Biochemist: The target is a DUF4160 domain-containing protein from the Agrobacterium tumefaciens complex.

Target sequence: MVALLRQHGMRFVIYTADHEPPHAHVYGEGEARIDLVSLGVLTQGGMSDRDVRRAVAVIEENRMLFVQTWRQYHG

Starting nanobody, numbered sequentially along the chain: QVQLQESGGGLVQPGGSLRLSCTASESSSSIRIVGWYRQISGKERELVARIFRLSGITDYSDSVKGRFTITRDNTKNTVYLQMNSLKRGDTAVYYCNAFILEGGSDEDIWGQGTQVTVSS

Backbone model:
């Protein structure tokens, strides 16, 4: 896995062995998977809606970093 | 302090169109996400559509994809929801939301809601 960022008490991670669509895992009080292209929430388990919106905002702000990292490991 | 003013709700026939407007009282770079939510009678408030400030990416619920379009006019601090091909199931109170994120703190600003009624 590649840990890209830590913000708002959450860790933002891309796994090198994962499958489409391009997405990041976010870990905090729970976990979410967020689509890097659409910014849609793919899954959300135990993470508050507020933290998910914080996470999506962080990913949007750093979207180039996340997408480039995904493409480096997944093509 | 940011306030949201909603307008554009009303009564329409099935297949009709409405455009909702949500105007912020001031411009702010801290407004990160603007969205439309709705509360169908007897259900929880649900996301309809949202637009991300930095990228301009839009996100829609499956129930409205292809029928609703969210757009923005930054010169007027206004976000629009164009609602086409309206169905009776779209009847709800529609709320504008602004998600503000600044320096590690966040805030939700909600409009007062505007009623949309789809009825023959």
């Amino acid at each position: 896995m590649v840990a890209l960022l830590r913000q708002h008490g959450m860790r933002f991670v891309i796994y090198t062995a994962d499958h489409e669509p391009p997405h990041a895992h976010v870990y905090g009080e729970g976990e979410a998977r967020i689509d890097l292209v659409s910014l849609g929430v793919l899954t959300q388990g135990g993470m508050s809606d507020r933290d998910v919106r914080r996470a999506v905002a962080v990913i949007e702000e750093n979207r180039m970093l996340f997408v480039q990292t995904w493409r480096q490991y997944h093509g | 302090q940011v306030q949201l003013q909603e307008s554009g709700g009303g009564l329409v026939q099935p297949g009709g169109s409405l455009r909702l407007s949500c105007t912020a009282s001031e411009s702010s770079s801290s407004i990160r996400i603007v969205g439309w939510y709705r509360q169908i009678s007897g259900k929880e408030r649900e996301l309809v559509a949202r637009i991300f400030r930095l990228s301009g990416i839009t996100d829609y619920s499956d129930s409205v994809k292809g029928r609703f379009t969210i757009t923005r006019d930054n010169t007027k601090n206004t976000v629009y929801l164009q609602m086409n091909s309206l169905k009776r199931g779209d009847t709800a109170v529609y709320y504008c939301n602004a998600f503000i994120l600044e320096g590690g703190s966040d805030e939700d600003i909600w409009g007062q809601g505007t009623q949309v009624t789809v009825s023959s």

Structural biologist: All the structures and binding changes here are computed predictions, not laboratory measurements.

Biochemist: Does Ser55Thr + Gly104Ser improve the nanobody's predicted binding?

Structural biologist: Yes, it is predicted to. In CDR2, Thr55 keeps serine's hold on target Glu60, with backbone and side-chain hydrogen bonds as well as packing. In CDR3, Gly104 grazes target His8 and Arg54, while Ser104 grazes only His8. These contacts don't explain the gain, and neither mutation can be credited alone. Both enter the parent sequence, the best design so far.

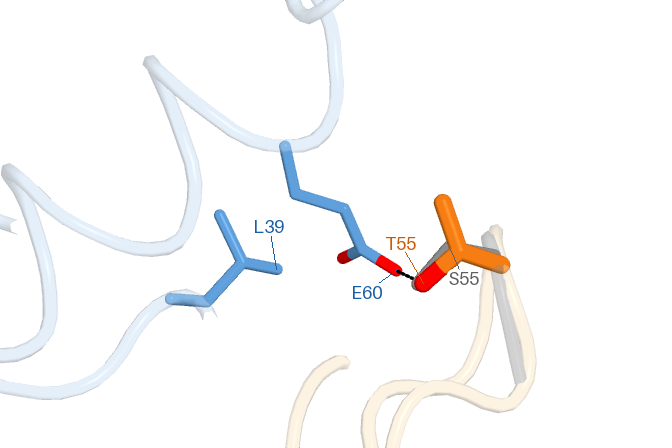
Ser55Thr beside target Leu39 and Glu60, with the old side chain in gray, the new one in orange and target residues in blue. These views use one predicted model apiece and draw its polar contacts as dashes; the text follows the consensus of the predictions, so the two can differ.

Biochemist: In short, what is the expected effect of Leu54Ile?

Structural biologist: Essentially no effect on binding is expected. Either residue at this CDR2 position hydrogen-bonds through its backbone to target Glu60 and rests against Glu60 and Glu61. The two isomers seem to cover the glutamates' carbon stems equally well. The parent sequence keeps leucine.

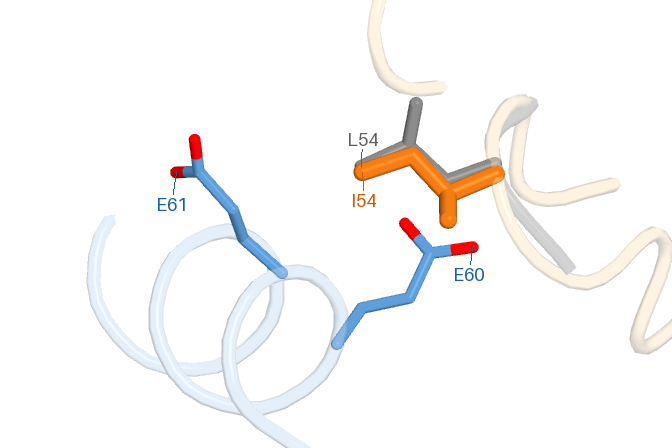
Leu54Ile next to target Glu60 and Glu61.

Biochemist: True or false: Arg32His strengthens predicted binding.

Structural biologist: False; predicted binding gets weaker. Arg32, in CDR1, forms a salt bridge with target Glu61 and a hydrogen bond to the backbone of target Ala57. Histidine, shorter and mostly uncharged, only leans on Ala57. Other contacts shift, including a new hydrogen bond from nanobody Tyr37 to target Arg53, but apparently they cannot replace arginine's polar links. Arg32 stays.

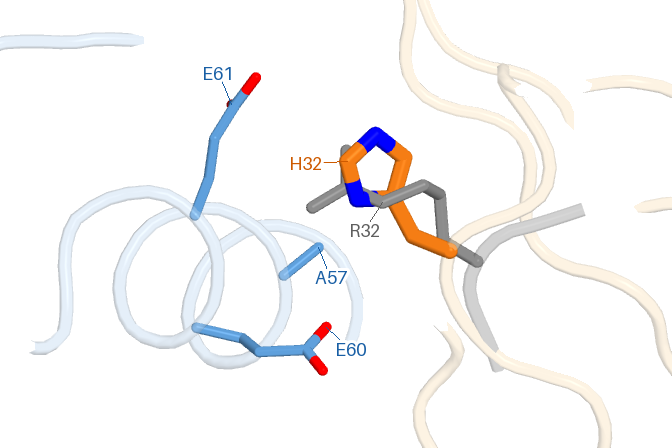
Arg32His with target Ala57, Glu60 and Glu61.

Biochemist: Phe52Gly + Thr55Ile: keep or toss?

Structural biologist: Toss; predicted binding is far worse. In the parent sequence, Phe52 of CDR2 lies against target Leu39, Val56 and Glu60, and Thr55 hydrogen-bonds to Glu60. Glycine removes a large hydrophobic side chain, and isoleucine removes a hydroxyl. Either loss could matter, but this design has no reliable placement on the target, so its contacts can't be read.

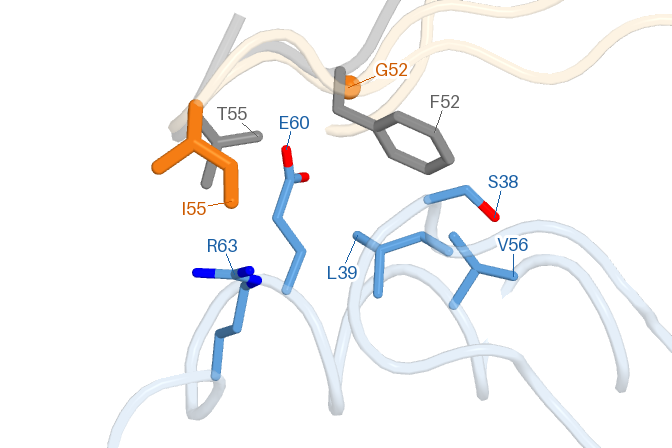
Phe52Gly + Thr55Ile with target Ser38, Leu39, Val56, Glu60 and Arg63.

Biochemist: Is Arg32Gln + Ile33Ser predicted to bind less well than the parent sequence?

Structural biologist: Yes, much weaker binding is predicted, and the modelled complex is too uncertain to interpret. Glutamine lacks the charge that pairs Arg32 with target Glu61. Ile33 only brushes target Arg53, though serine there might change how CDR1 is supported. The effects can't be separated, and both mutations are dropped.

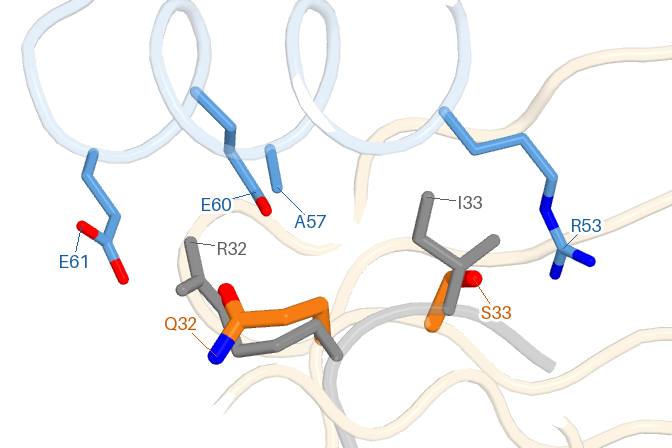
Arg32Gln + Ile33Ser with target Arg53, Ala57, Glu60 and Glu61.

Biochemist: Is Ile57Gly predicted to improve binding?

Structural biologist: No, it makes predicted binding worse. Ile57, in CDR2, nestles against target Ser38, Leu39 and Arg63, whereas glycine makes no lasting contact. Nanobody Arg50 also loses its hydrogen bond to the Leu39 backbone, and Phe52 comes away from target Glu60. New packing by nanobody Ile33 and Asp59 does not make up for it. Isoleucine may help seat its neighbors on the target, and it stays.

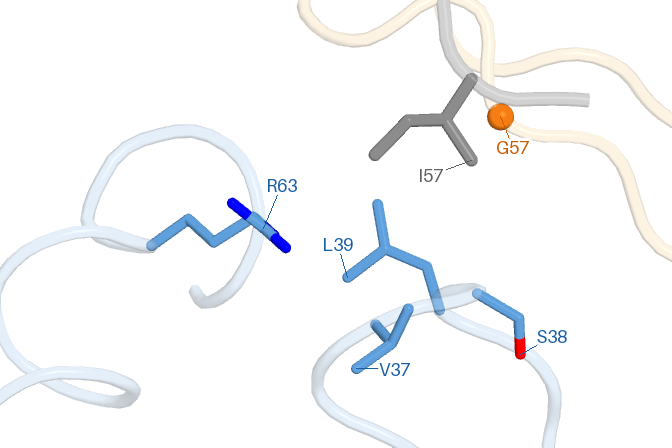
Ile57Gly near target Val37, Ser38, Leu39 and Arg63.

Biochemist: What is the expected effect of Phe52His + Phe99Glu + Asp106Glu?

Structural biologist: It is expected to diminish binding greatly, so it is set aside. In the parent's CDR3, Phe99 lies against target Arg53 and Arg54, and Asp106 forms salt bridges with target Arg50 and Arg54. Glutamate at 99 might seem to suit those arginines, but it gives up a broad ring that can cover their stems. Meanwhile, His52 is more polar than phenylalanine and Glu106 is longer than aspartate. No dependable complex emerges to show which matters.

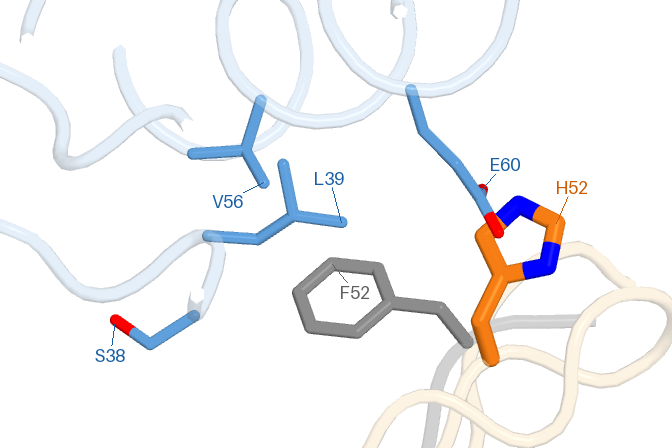
Phe52His, with the variant laid onto the earlier design's pose, near target Ser38, Leu39, Val56 and Glu60.

Biochemist: True or false: Ile33Leu + Phe99Lys strengthens predicted binding.

Structural biologist: False; predicted binding is much weaker, with no convincing arrangement of the two chains. Lysine would put a positive charge where Phe99 meets target Arg53 and Arg54, so repulsion is plausible. Leucine also changes the shape of a residue at the edge of target Arg53 and may contribute. Neither is kept.

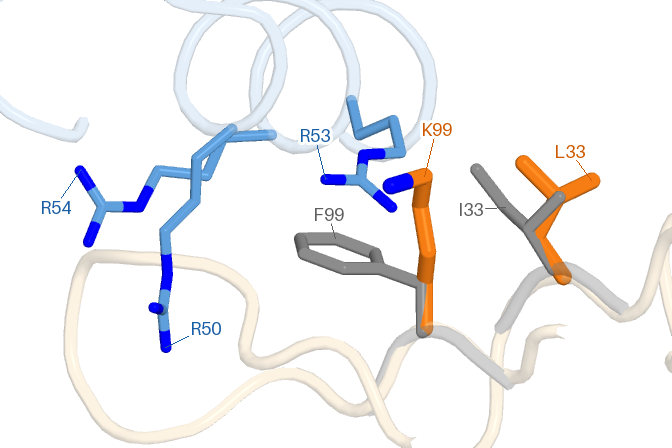
Ile33Leu + Phe99Lys, with the variant laid onto the earlier design's pose, beside target Arg50, Arg53 and Arg54.

Biochemist: Arg53Asn in the nanobody: keep or toss?

Structural biologist: Either; predicted binding is about the same. Arginine and asparagine at this CDR2 position both make only glancing contact with target Glu60, which suggests that the positive charge adds little here. The parent sequence is left as it is.

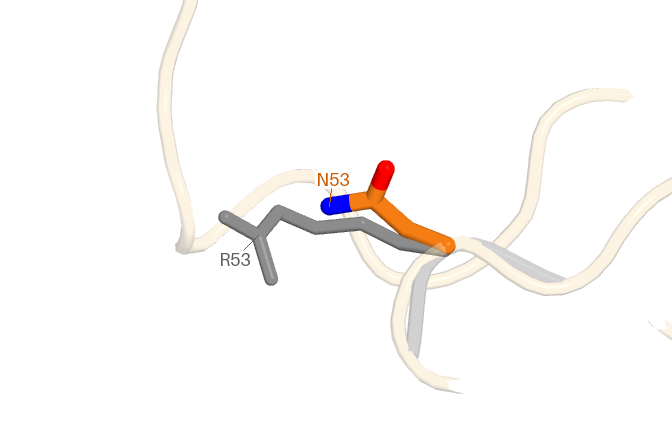
Nanobody Arg53Asn, with no target residue close enough to be drawn.

Biochemist: Would Leu54Val be expected to bind less well than the parent sequence?

Structural biologist: Yes, weaker binding is expected. Valine keeps the backbone hydrogen bond and packing with target Glu60 but no longer reaches Glu61. Leucine and isoleucine both touch the two glutamates, so the likely problem is that valine is a carbon smaller. Leu54 remains.

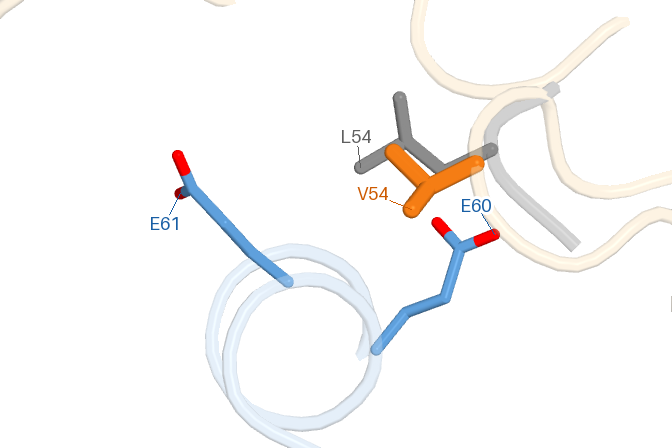
Leu54Val next to target Glu60 and Glu61.

Biochemist: Does Ile57Phe improve predicted binding?

Structural biologist: No, predicted binding is worse. The ring keeps contact with target Ser38 and Leu39 but exchanges Arg63 for Val37. Nanobody Ile33 gains packing against target Arg53, while nanobody Arg50 loses its hydrogen bond to the Leu39 backbone, as it does with Gly57. That bond may depend on a medium-sized side chain at 57, so isoleucine is retained.

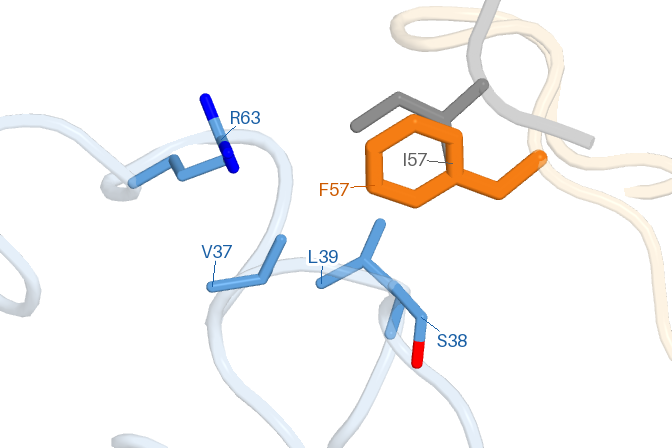
Ile57Phe near target Val37, Ser38, Leu39 and Arg63.

Biochemist: What should we expect from Arg53Ile + Phe99Leu in the nanobody?

Structural biologist: Binding is expected to fall sharply, and the design has no trustworthy position on the target. Nanobody Arg53 hardly meets target Glu60 and can give way to asparagine, so suspicion falls on Leu99, which offers less flat surface to target Arg53 and Arg54. Still, isoleucine at 53 could do harm of its own. Both are discarded.

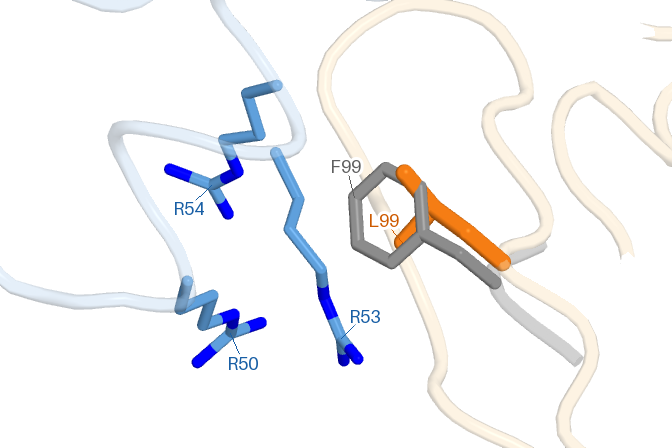
Phe99Leu beside target Arg50, Arg53 and Arg54.

Biochemist: True or false: Arg32Lys is expected to strengthen binding.

Structural biologist: False; binding is predicted to weaken. Lysine preserves the salt bridge with target Glu61 and touches Ala57, but the hydrogen bond to the Ala57 backbone is gone. Nanobody Leu101 gains packing against target His8 and Arg54, without rescuing the design. Charge alone seems insufficient, since arginine's branched tip can serve both partners at once. Arg32 stays.

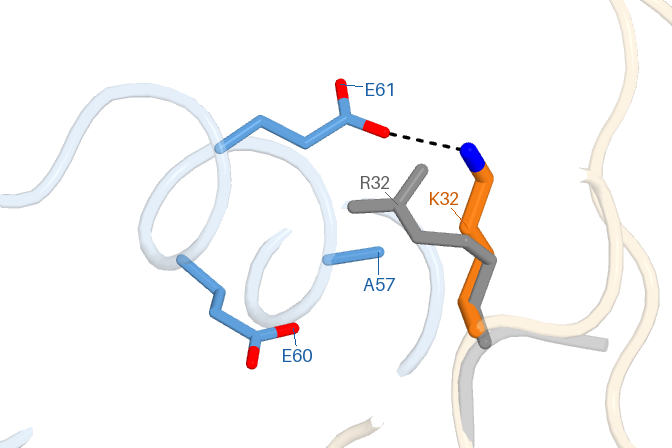
Arg32Lys with target Ala57, Glu60 and Glu61.

Biochemist: Ile57Arg: keep or toss?

Structural biologist: Toss; predicted binding worsens greatly, and no credible complex forms. Arginine would bring a long, charged side chain to the spot where isoleucine fits against target Ser38, Leu39 and Arg63. Crowding, or repulsion from Arg63, could be responsible. Together with glycine and phenylalanine, this suggests that the position is particular about both size and chemistry.

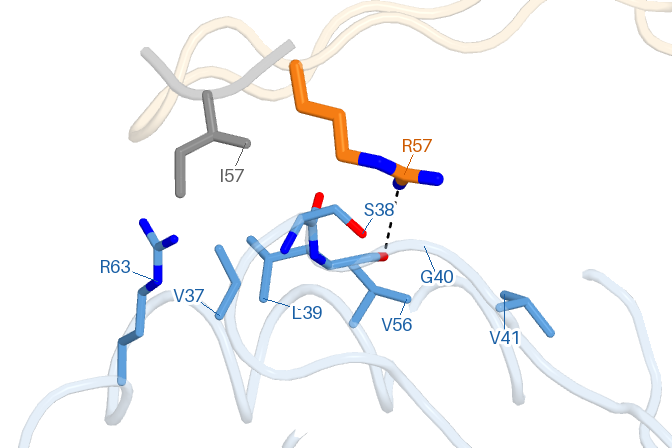
Ile57Arg among target Val37, Ser38, Leu39, Gly40, Val41, Val56 and Arg63.

Biochemist: Is Phe52Leu predicted to bind less well than the parent sequence?

Structural biologist: No; much better binding is predicted. Leucine touches the same target residues as phenylalanine: Leu39, Val56 and Glu60. Elsewhere, nanobody Ile33 settles against target Arg53 and nanobody Leu101 against target His8, while Ile57 loses target Arg63. These changes alone don't explain so large a gain. Perhaps the smaller, more adaptable side chain fits this hydrophobic patch better than a rigid ring. Leu52 joins the parent sequence.

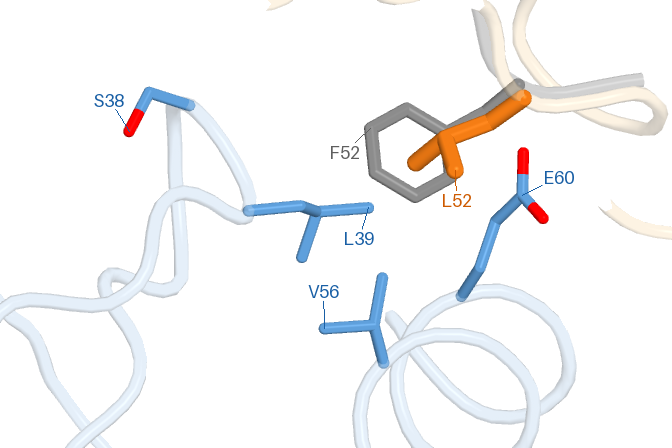
Phe52Leu against target Ser38, Leu39, Val56 and Glu60.

Biochemist: Is Leu101Arg + Gly103Met expected to improve binding?

Structural biologist: No, it makes predicted binding far worse. In CDR3, Arg101 replaces leucine's packing on target His8 with a hydrogen bond and adds a salt bridge to target Glu61. Met103 loses glycine's light touch on His8. Although some other contacts appear, nanobody Arg32 lets go of target Ala57, and nanobody Asp106 loses its salt bridge with target Arg50. Arg101 may compete with Arg32 around Glu61, or losing glycine may reshape the loop. Neither is carried forward.

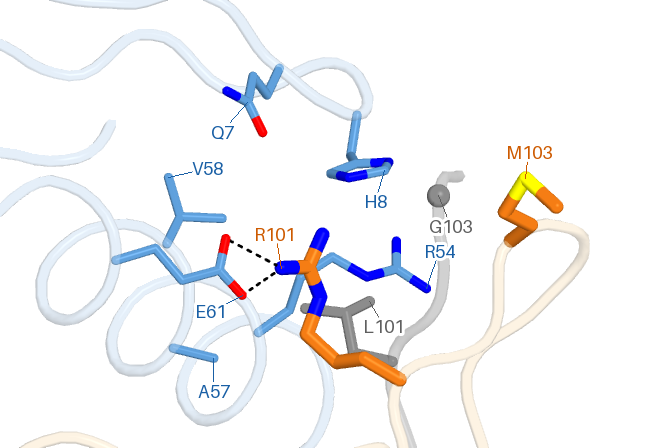
Leu101Arg + Gly103Met with target Gln7, His8, Arg54, Ala57, Val58 and Glu61.

Biochemist: What is the expected effect of Arg53Ser + Leu54Ile + Leu101Met in the nanobody?

Structural biologist: It is expected to enhance binding. Ser53 only skims target Glu60, as arginine does, and Ile54 keeps leucine's contacts with Glu60 and Glu61. Met101 extends the packing from target His8 alone to His8, Arg54 and Ala57, and nanobody Asp106 gains a backbone hydrogen bond to target Arg50. Methionine's flexible reach is a plausible cause, especially as Leu54Ile is neutral in an earlier parent, but no design isolates it. All three enter the parent sequence.

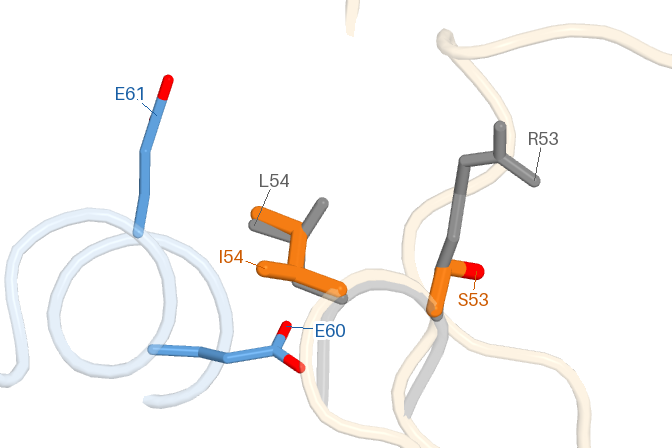
Nanobody Arg53Ser + Leu54Ile beside target Glu60 and Glu61.

Biochemist: Which design is best overall?

Structural biologist: That last one, which carries Phe52Leu + Arg53Ser + Leu54Ile + Ser55Thr + Leu101Met + Gly104Ser. It is predicted to bind far better than the starting nanobody, and its modelled interface is a confident one.

Final sequence: QVQLQESGGGLVQPGGSLRLSCTASESSSSIRIVGWYRQISGKERELVARILSITGITDYSDSVKGRFTITRDNTKNTVYLQMNSLKRGDTAVYYCNAFIMEGSSDEDIWGQGTQVTVSS

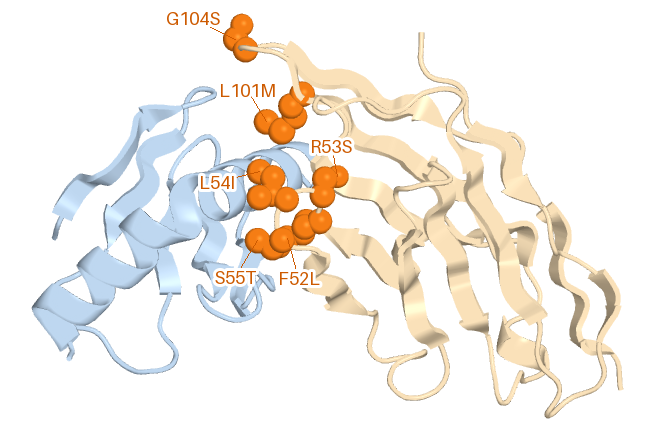
The whole final complex, with the target in pale blue, the nanobody in pale orange and side chains that differ from the start as orange spheres.

Biochemist: So what does this target want from a binder?

Structural biologist: The predictions favor fitted hydrophobic side chains flanked by well-placed polar ones, along the target's helical stretch from Arg50 to Arg63 and the loops at His8 and Leu39.

In CDR1, they favor arginine at 32, linking target Glu61 and the Ala57 backbone. In CDR2, they favor leucine at 52 against target Leu39 and Val56, leucine or isoleucine at 54 spanning Glu60 and Glu61, and a small hydroxyl side chain at 55 for Glu60. Isoleucine suits 57, where it seems to protect the hydrogen bond from nanobody Arg50 to target Leu39. Position 53 accepts small polar residues.

In CDR3, the best design has Phe99 across the target's arginines, Asp106 and Asp108 pairing with their charges, and Met101 reaching target His8, Arg54 and Ala57. None of these is changed alone, so their individual roles are less certain.

The predictions argue against histidine or lysine at 32, valine at 54, and glycine, phenylalanine or arginine at 57. Replacing Phe99 also looks risky, as every combination that does so fares far worse. Finally, they caution against adding a salt bridge or extra packing at the cost of the hydrogen bonds to the target's backbone.